Scientist: The surface our nanobody covers combines helices, strands and loops, with exposed leucines, aromatic rings and arginines. It belongs to a bacterial flavin reductase like domain-containing protein.

The target is MKKHDIKAFDLWKETMHVMGRFGVLLCTSDKDGKPNAMNVAWLTGGLIWGRPIITVLVRTNRHSFNNIELTNQFTVNVLPPEFADALLYLGTASGATEDKFAKSKLTPAPAQAVKAPLIAEAVVHYECRVVHKNDVIAENLTPDIRSLGANHRVYFGEIVAASASLDAAQRLS

The starting nanobody is QLQLVESGGGLVQAGGSMRLSCAASRNIRFYIVGWHRQAPGKQRELVAKIWKEAIKYADSVKGRFTISRDNTKNTVYLQMNSLKVEDTAVYYCAAYLDYDGPDYWGQGTQVTVSS

The two are predicted to dock like this:
Amino acid sequence: MKKHDIKAFDLWKETMHVMGRFGVLLCTSDKDGKPNAMNVAWLTGGLIWGRPIITVLVRTNRHSFNNIELTNQFTVNVLPPEFADALLYLGTASGATEDKFAKSKLTPAPAQAVKAPLIAEAVVHYECRVVHKNDVIAENLTPDIRSLGANHRVYFGEIVAASASLDAAQRLS
Amino acid sequence: QLQLVESGGGLVQAGGSMRLSCAASRNIRFYIVGWHRQAPGKQRELVAKIWKEAIKYADSVKGRFTISRDNTKNTVYLQMNSLKVEDTAVYYCAAYLDYDGPDYWGQGTQVTVSS
């Protein structure tokens, strides 16, 4: 994979464009290094505490929630549009032990700054360490948002490394 | 509190066609939506789901089934053509808040395909 280091938000416009279409992959590992990936629809990015932060919402009944609670690390992986159908498949792989990666043709790869894996086929990677977390407080939501349902833990992940392929912006357009 | 109500199921002969509808109580544009089915003695399985430009079908229904949505009517459709006996199942409408796992289910509608 021909990846080079980028500044944390160099490709943020492209990342958000993909978020609005088919999502991005949140990747984690358990205490033994076993990888997991989930498609996520809800995240933000910005500067908080003078640091580049990705904020991601994860439901407490997800496998990725347990991994982040154990490791305080995750990666965000932005795949090009040809993987959109594979990403929808990942959201339907139910609770049996299933080789999600082989069936979706996705390859876990070592990250440079965290123990959580990257996805080799992604064209942008963000490597994050959790620096803060809290929960969405349902009573504080406006009624139209509260009515969508589901509670999430909010993880604030400092981007400690970011990388991209040279053609990432073109492939994400 | 999204509510999903399926309709359009029933008995159909093999080779026939049927269209299922799912009425939602709220604006469905904020959700990924889809259809699952559960045949007797089997686990519930994805049939089709749709989000914006992305559609995924189960391999067993590709080319025969078409999912669509009408955001103005808050309705999701499943057009089922060239039906087979193995398509016999309870069909459930489902909605997802994010890409991972259905969050809301309808009550289901029976589809029975006779030979």
């Amino acid at each position: 994979m021909k990846k080079h280091d980028i500044k944390a938000f160099d490709l943020w416009k492209e990342t958000m464009h993909v978020m609005g279409r088919f999502g991005v992959l949140l990747c984690t590992s358990d205490k033994d290094g076993k990888p997991n990936a989930m498609n996520v629809a809800w995240l933000t990015g910005g500067l908080i505490w003078g640091r580049p932060i990705i904020t991601v919402l994860v439901r407490t009944n997800r496998h990725s929630f347990n991994n982040i609670e154990l490791t305080n690390q995750f990666t965000v992986n932005v795949l090009p549009p040809e993987f959109a159908d594979a990403l929808l498949y990942l959201g339907t792989a139910s609770g049996a032990t299933e080789d999600k990666f082989a069936k979706s043709k996705l390859t876990p790869a070592p990250a440079q700054a965290v123990k959580a894996p990257l996805i080799a086929e992604a064209v942008v990677h963000y490597e994050c360490r959790v620096v803060h977390k809290n929960d969405v407080i349902a009573e504080n939501l406006t009624p139209d948002i509260r009515s969508l349902g589901a509670n999430h833990r909010v993880y604030f992940g400092e981007i400690v490394a970011a990388s991209a392929s040279l053609d990432a912006a073109q492939r994400l357009s | 509190q999204l509510q999903l109500v399926e309709s359009g199921g029933g008995l159909v002969q093999a080779g026939g066609s049927m269209r299922l509808s799912c009425a939602a109580s709220r604006n469905i544009r904020f959700y990924i939506v889809g259809w699952h089915r559960q045949a007797p003695g089997k686990q519930r399985e994805l049939v089709a789901k749709i989000w914006k430009e992305a559609i995924k079908y189960a391999d067993s229904v590709k080319g025969r089934f078409t999912i669509s949505r009408d955001n103005t009517k808050n309705t999701v459709y499943l057009q089922m053509n060239s039906l087979k006996v193995e398509d016999t199942a309870v069909y459930y409408c489902a909605a997802y808040l994010d890409y991972d796992g259905p969050d809301y289910w309808g009550q289901g509608t029976q589809v029975t395909v006779s030979s």

Colleague: All structures and binding effects here come from computation, not experiment. Numbering runs sequentially along each chain, without an antibody scheme.

Scientist: What do K52F, Y96F and L97F do to the nanobody?

Colleague: They are predicted to diminish binding. Originally, K52 in CDR2 hydrogen-bonds to the backbone of target G20. In CDR3, Y96 grazes target T92, and L97 rests against target W42 and L148. The variant has no reliable pose, so the cause is unclear.

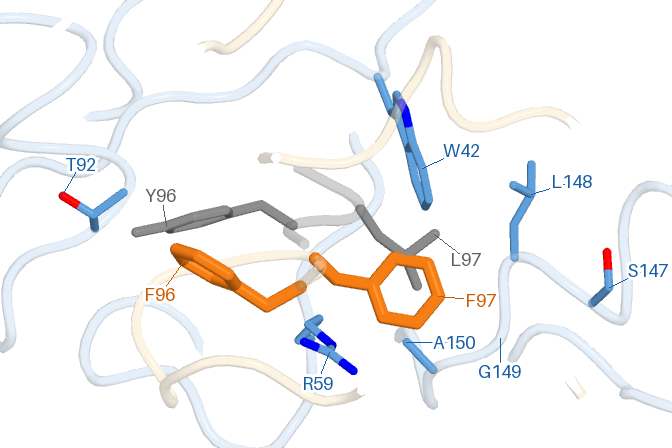
L97F and Y96F near target W42, T92 and L148, with old side chains gray, new ones orange and target residues blue. The close-ups each come from a single predicted structure, whose polar contacts are dashed; the discussion ignores those that don't recur across predictions.

Scientist: Back on the starting design, what about R26L, D98W and Y99T?

Colleague: That combination is predicted to be damaging. R26 only brushes target S147, but D98 forms salt bridges with target R59 and R62, and Y99 contacts target G23, N39, V40, A41 and L88. Losing the acid may matter, although the new contacts cannot be placed confidently.

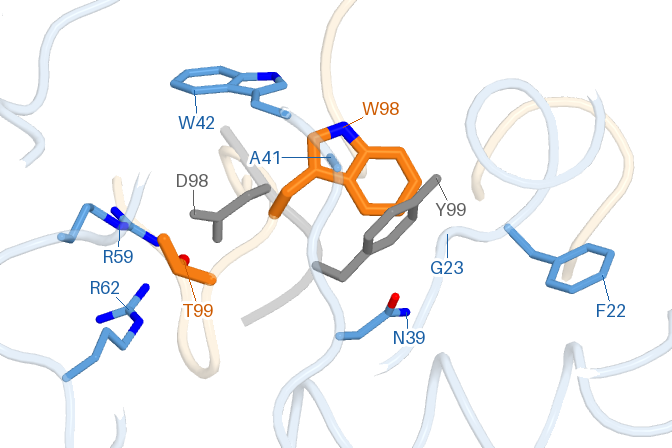
Y99T and D98W laid onto the earlier pose, near target N39, R59 and R62.

Scientist: And D98E with Y99N?

Colleague: This pair is predicted to boost binding and becomes the running best. The longer E98 keeps the salt bridge to target R59, gives up target R62, and reaches target W42 and H152, hydrogen-bonding to the histidine. N99 trades the ring's broad packing for hydrogen bonds to target N39 and the backbone of target L87 and L88. Either substitution could supply the gain.

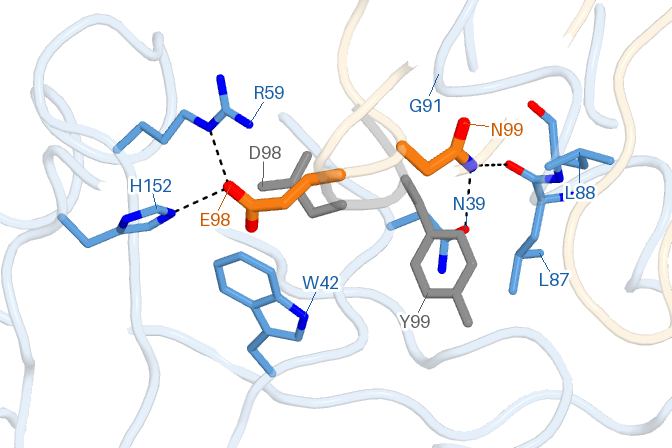
Y99N and D98E among target N39, W42, R59, L88 and H152.

Scientist: What if we add F30I, K56D and D100E?

Colleague: They are predicted to be advantageous, and all three carry forward. I30 touches target L148 less than the phenylalanine does. D56 stays against target L88 and Y89 but leaves target D85, while E100 preserves the salt bridge to target R62. Elsewhere, binder I32 meets target L88 and the backbone of binder I55 bonds to target D85. Other hydrogen bonds disappear, so the contacts offer no simple explanation.

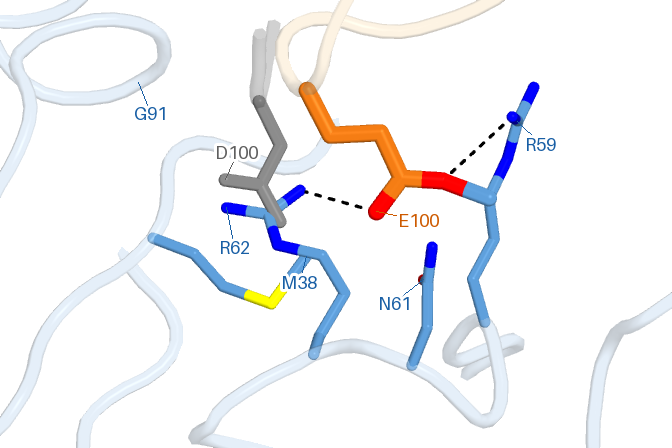
D100E beside target M38, R59 and R62.

Scientist: How do I55R, E98Y and E100Q fare?

Colleague: They are predicted to diminish binding. R55 retains the backbone bond to target D85, and Y98 and Q100 hydrogen-bond to target H152 and R62, respectively. However, two salt bridges to target R59 and R62 vanish, suggesting that neutral contacts cannot replace both together.

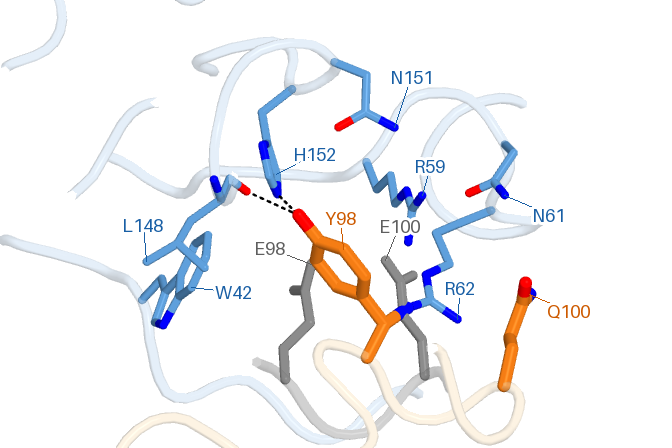
E98Y and E100Q near target R59, R62 and H152.

Scientist: What about A54Y, D56M and D103Y?

Colleague: These are predicted to be severely damaging, with no dependable pose. In the running best, A54 nestles against target A84 and L88, D56 lies on target L88 and Y89, and D103 pairs with target R59. Tyrosines could crowd the alanine's site and would remove that charge pair.

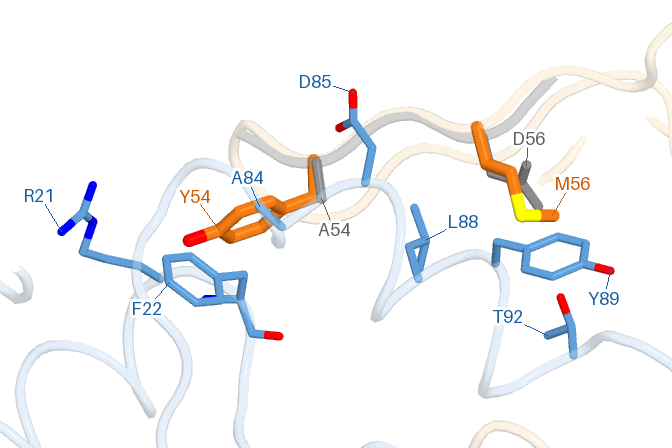
A54Y and D56M laid onto the earlier pose, near target A84, L88 and Y89.

Scientist: And I32L with E100R?

Colleague: The pair is predicted to diminish binding. L32 contacts target L88 just as isoleucine does. R100, though, places a positive charge beside target R62 where glutamate offers a salt bridge, making repulsion the likelier cause.

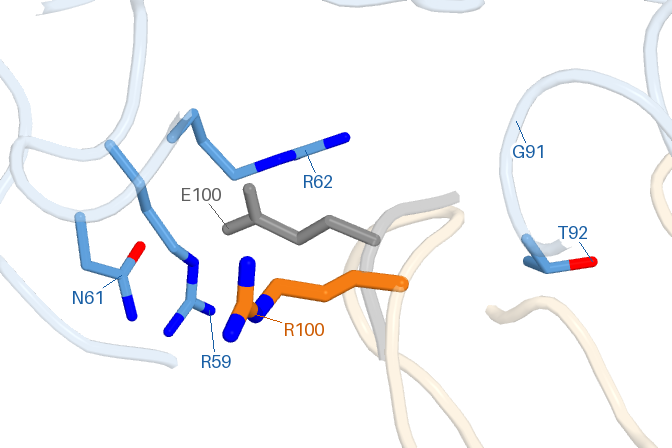
E100R beside target R59 and R62.

Scientist: What happens with I55T and E98D?

Colleague: They are predicted to be damaging. T55 keeps the backbone bond to target D85. The shorter D98 turns to target M38 and R62, abandoning target W42, R59 and H152, and binder L97 loses target L148. Reach seems to matter at position 98, as well as charge.

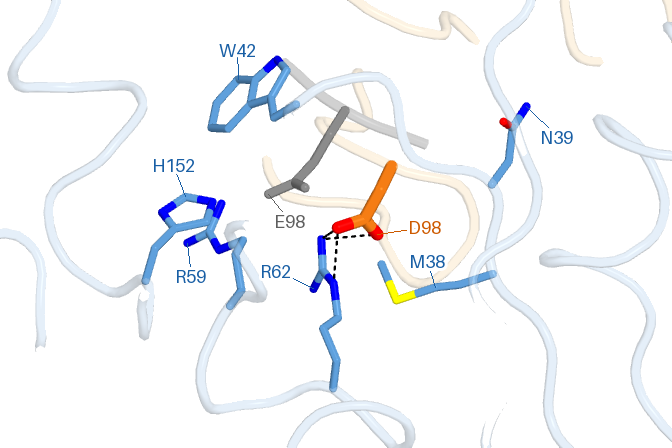
E98D among target M38, W42, R59, R62 and H152.

Scientist: Suppose E98D comes with W51G instead?

Colleague: That is predicted to diminish binding sharply. W51 normally fits against target F22, N39, A41 and L88, and glycine has no side chain to fill that space. This may compound the shortening of E98, which reaches target W42, R59 and H152, but the new arrangement is uncertain.

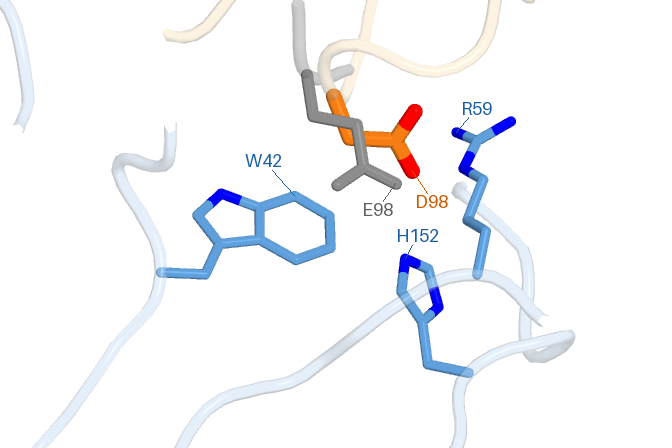
E98D laid onto the earlier pose, near target W42, R59 and H152.

Scientist: How about E53K and E98Y?

Colleague: Together they are predicted to be damaging. E53 forms a salt bridge with target R21, whereas K53 merely grazes target D85. Y98 settles against target V40, A41 and W42, losing the links to target R59 and H152. Two target arginines thus lose an acidic partner, plausibly explaining the decline.

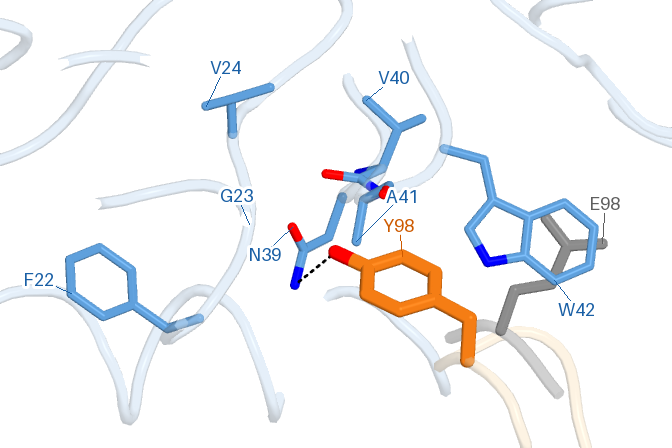
E98Y near target V40, A41 and W42.

Scientist: What do Y31H, A54L and L97S do?

Colleague: They are predicted to be very damaging. Y31 and L97 both cover target L148, with L97 also on target W42, so polar replacements may weaken a hydrophobic patch. L54 might also be too bulky beside target A84 and L88. No trustworthy pose is available to separate these possibilities.

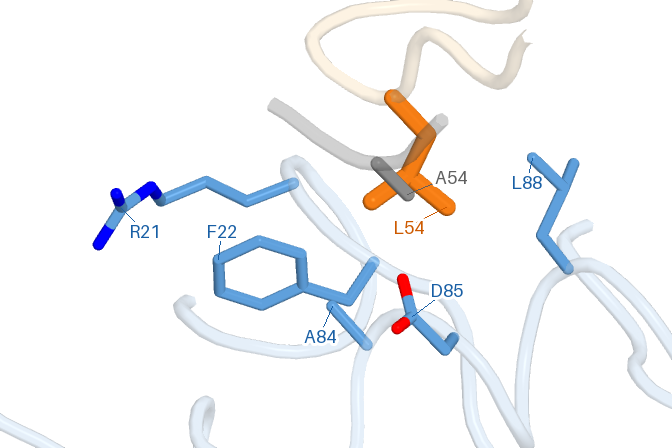
A54L beside target A84, D85 and L88.

Scientist: And W51G, D56L and D103K?

Colleague: This set is predicted to diminish binding. G51 retains only a faint touch on target L88, L56 stays on target L88 and Y89, and K103 forfeits the salt bridge to target R59. The nanobody shifts, with its Y31 and K52 losing packing, which suggests that the ring or the acid helps position it.

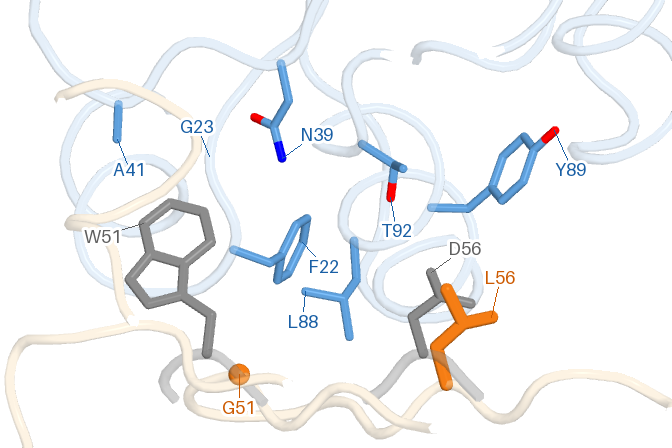
W51G and D56L near target F22, A41, L88 and Y89.

Scientist: What about W51Y with E100Q?

Colleague: They are predicted to be tolerated, leaving the running best unchanged. Y51 keeps target A41 and L88 but loses target F22 and N39. Q100 touches target R62 without a salt bridge. A smaller aromatic apparently suffices, and this particular charge looks dispensable while binder E98 remains.

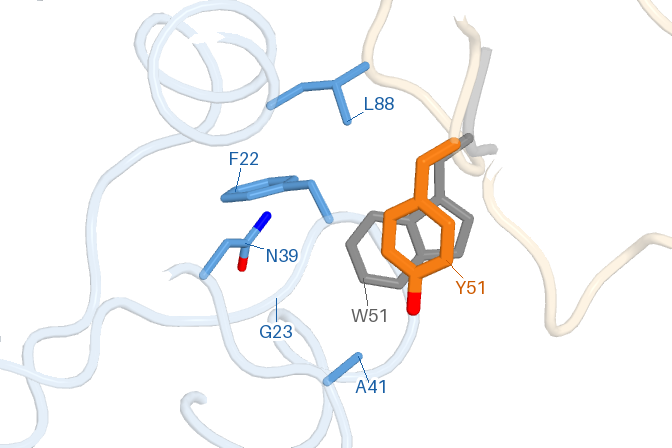
W51Y among target F22, N39, A41 and L88.

Scientist: How do R29E and I55N fare?

Colleague: They are predicted to boost binding and join the running best. Position 29 has no stable target contact before or after, and N55 keeps the backbone bond to target D85. Binder N99 regains a hydrogen bond to target N39, while binder W51 loses target L88. These small changes do not clearly explain the gain.

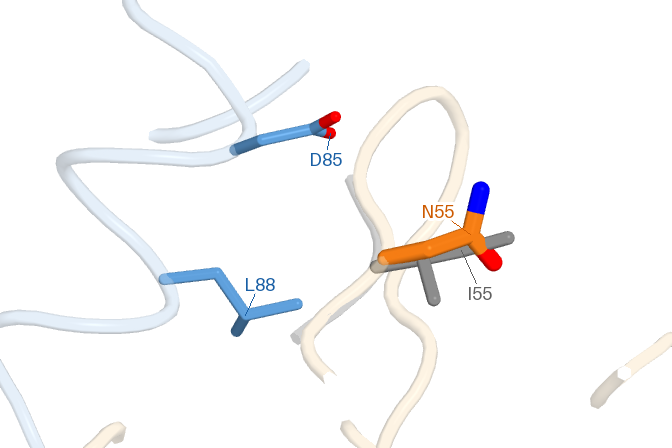
I55N beside target D85 and L88.

Scientist: And adding I32V, Y96D and G101D?

Colleague: These are predicted to be advantageous and are kept. V32 draws back from target L88, D96 loses the tyrosine's contact with target T92, and position 101 still has no lasting partner. Binder N99 also loses target N39. Direct contacts do not account for the benefit, though extra negative charge might suit this arginine-rich surface from a distance.

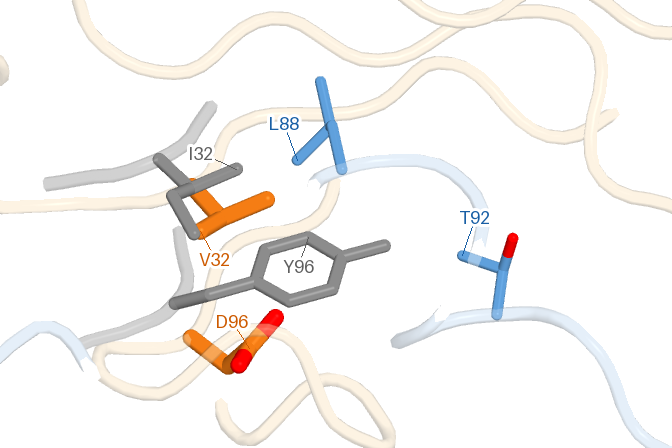
I32V and Y96D near target L88 and T92.

Scientist: What happens with A54W and E98H?

Colleague: They are predicted to diminish binding greatly, and no convincing pose emerges. Tryptophan may not fit where A54 meets target A84 and L88. E98 contacts target W42, R59 and H152, and histidine cannot reproduce its salt bridge to the arginine.

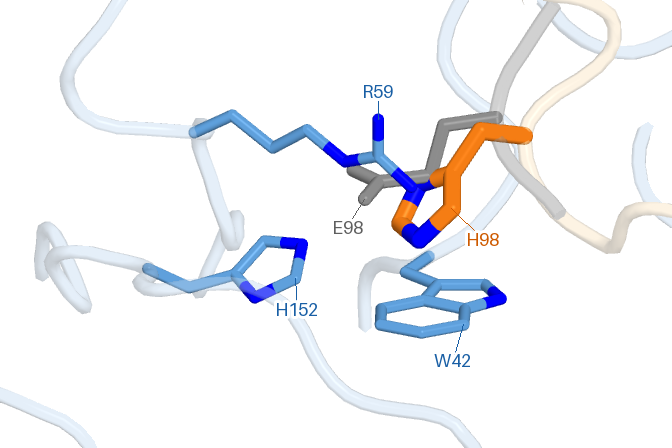
E98H near target W42, R59 and H152.

Scientist: Which design is best overall?

Colleague: The one carrying R29E, F30I, I32V, I55N, K56D, Y96D, D98E, Y99N, D100E and G101D. It is predicted to bind far better than the start, with moderate confidence in its interface.

Its sequence is QLQLVESGGGLVQAGGSMRLSCAASRNIEIYVVGWHRQAPGKQRELVAKIWKEANDYADSVKGRFTISRDNTKNTVYLQMNSLKVEDTAVYYCAADLENEDPDYWGQGTQVTVSS

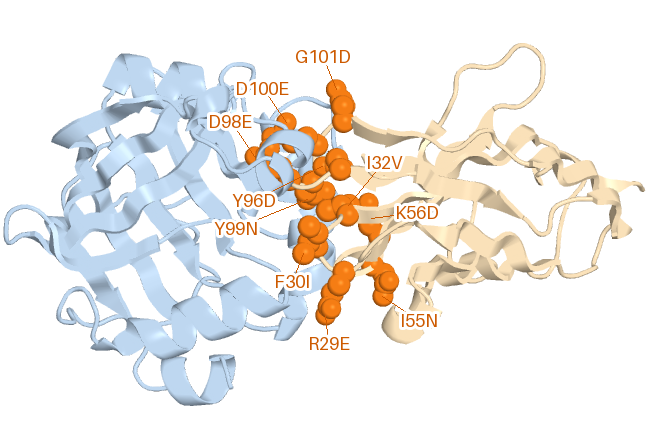
The final complex, with the target pale blue, the binder pale orange and side chains that differ from the start as orange spheres.

Scientist: So what does this target want from a binder?

Colleague: The predictions favor acids facing its arginines: binder E53 at target R21, and binder E98, E100 and D103 around target R59 and R62. Glutamate suits position 98, where it also reaches target W42 and H152, while position 100 can accept glutamine.

They also favor an aromatic at binder position 51 against target A41, binder L97 on target W42 and L148, and a small residue at binder position 54 against target A84 and L88. Binder K49 and N99 hydrogen-bond to the backbone around target L88, as binder K52 does at target G20. Position 55 bonds through its own backbone with every side chain tried.

In the binder, the predictions argue against bulk at 54, glycine at 51, replacing E98, and positive charge at 53, 100 or 103. Because the substitutions come in groups, each of these preferences remains an inference.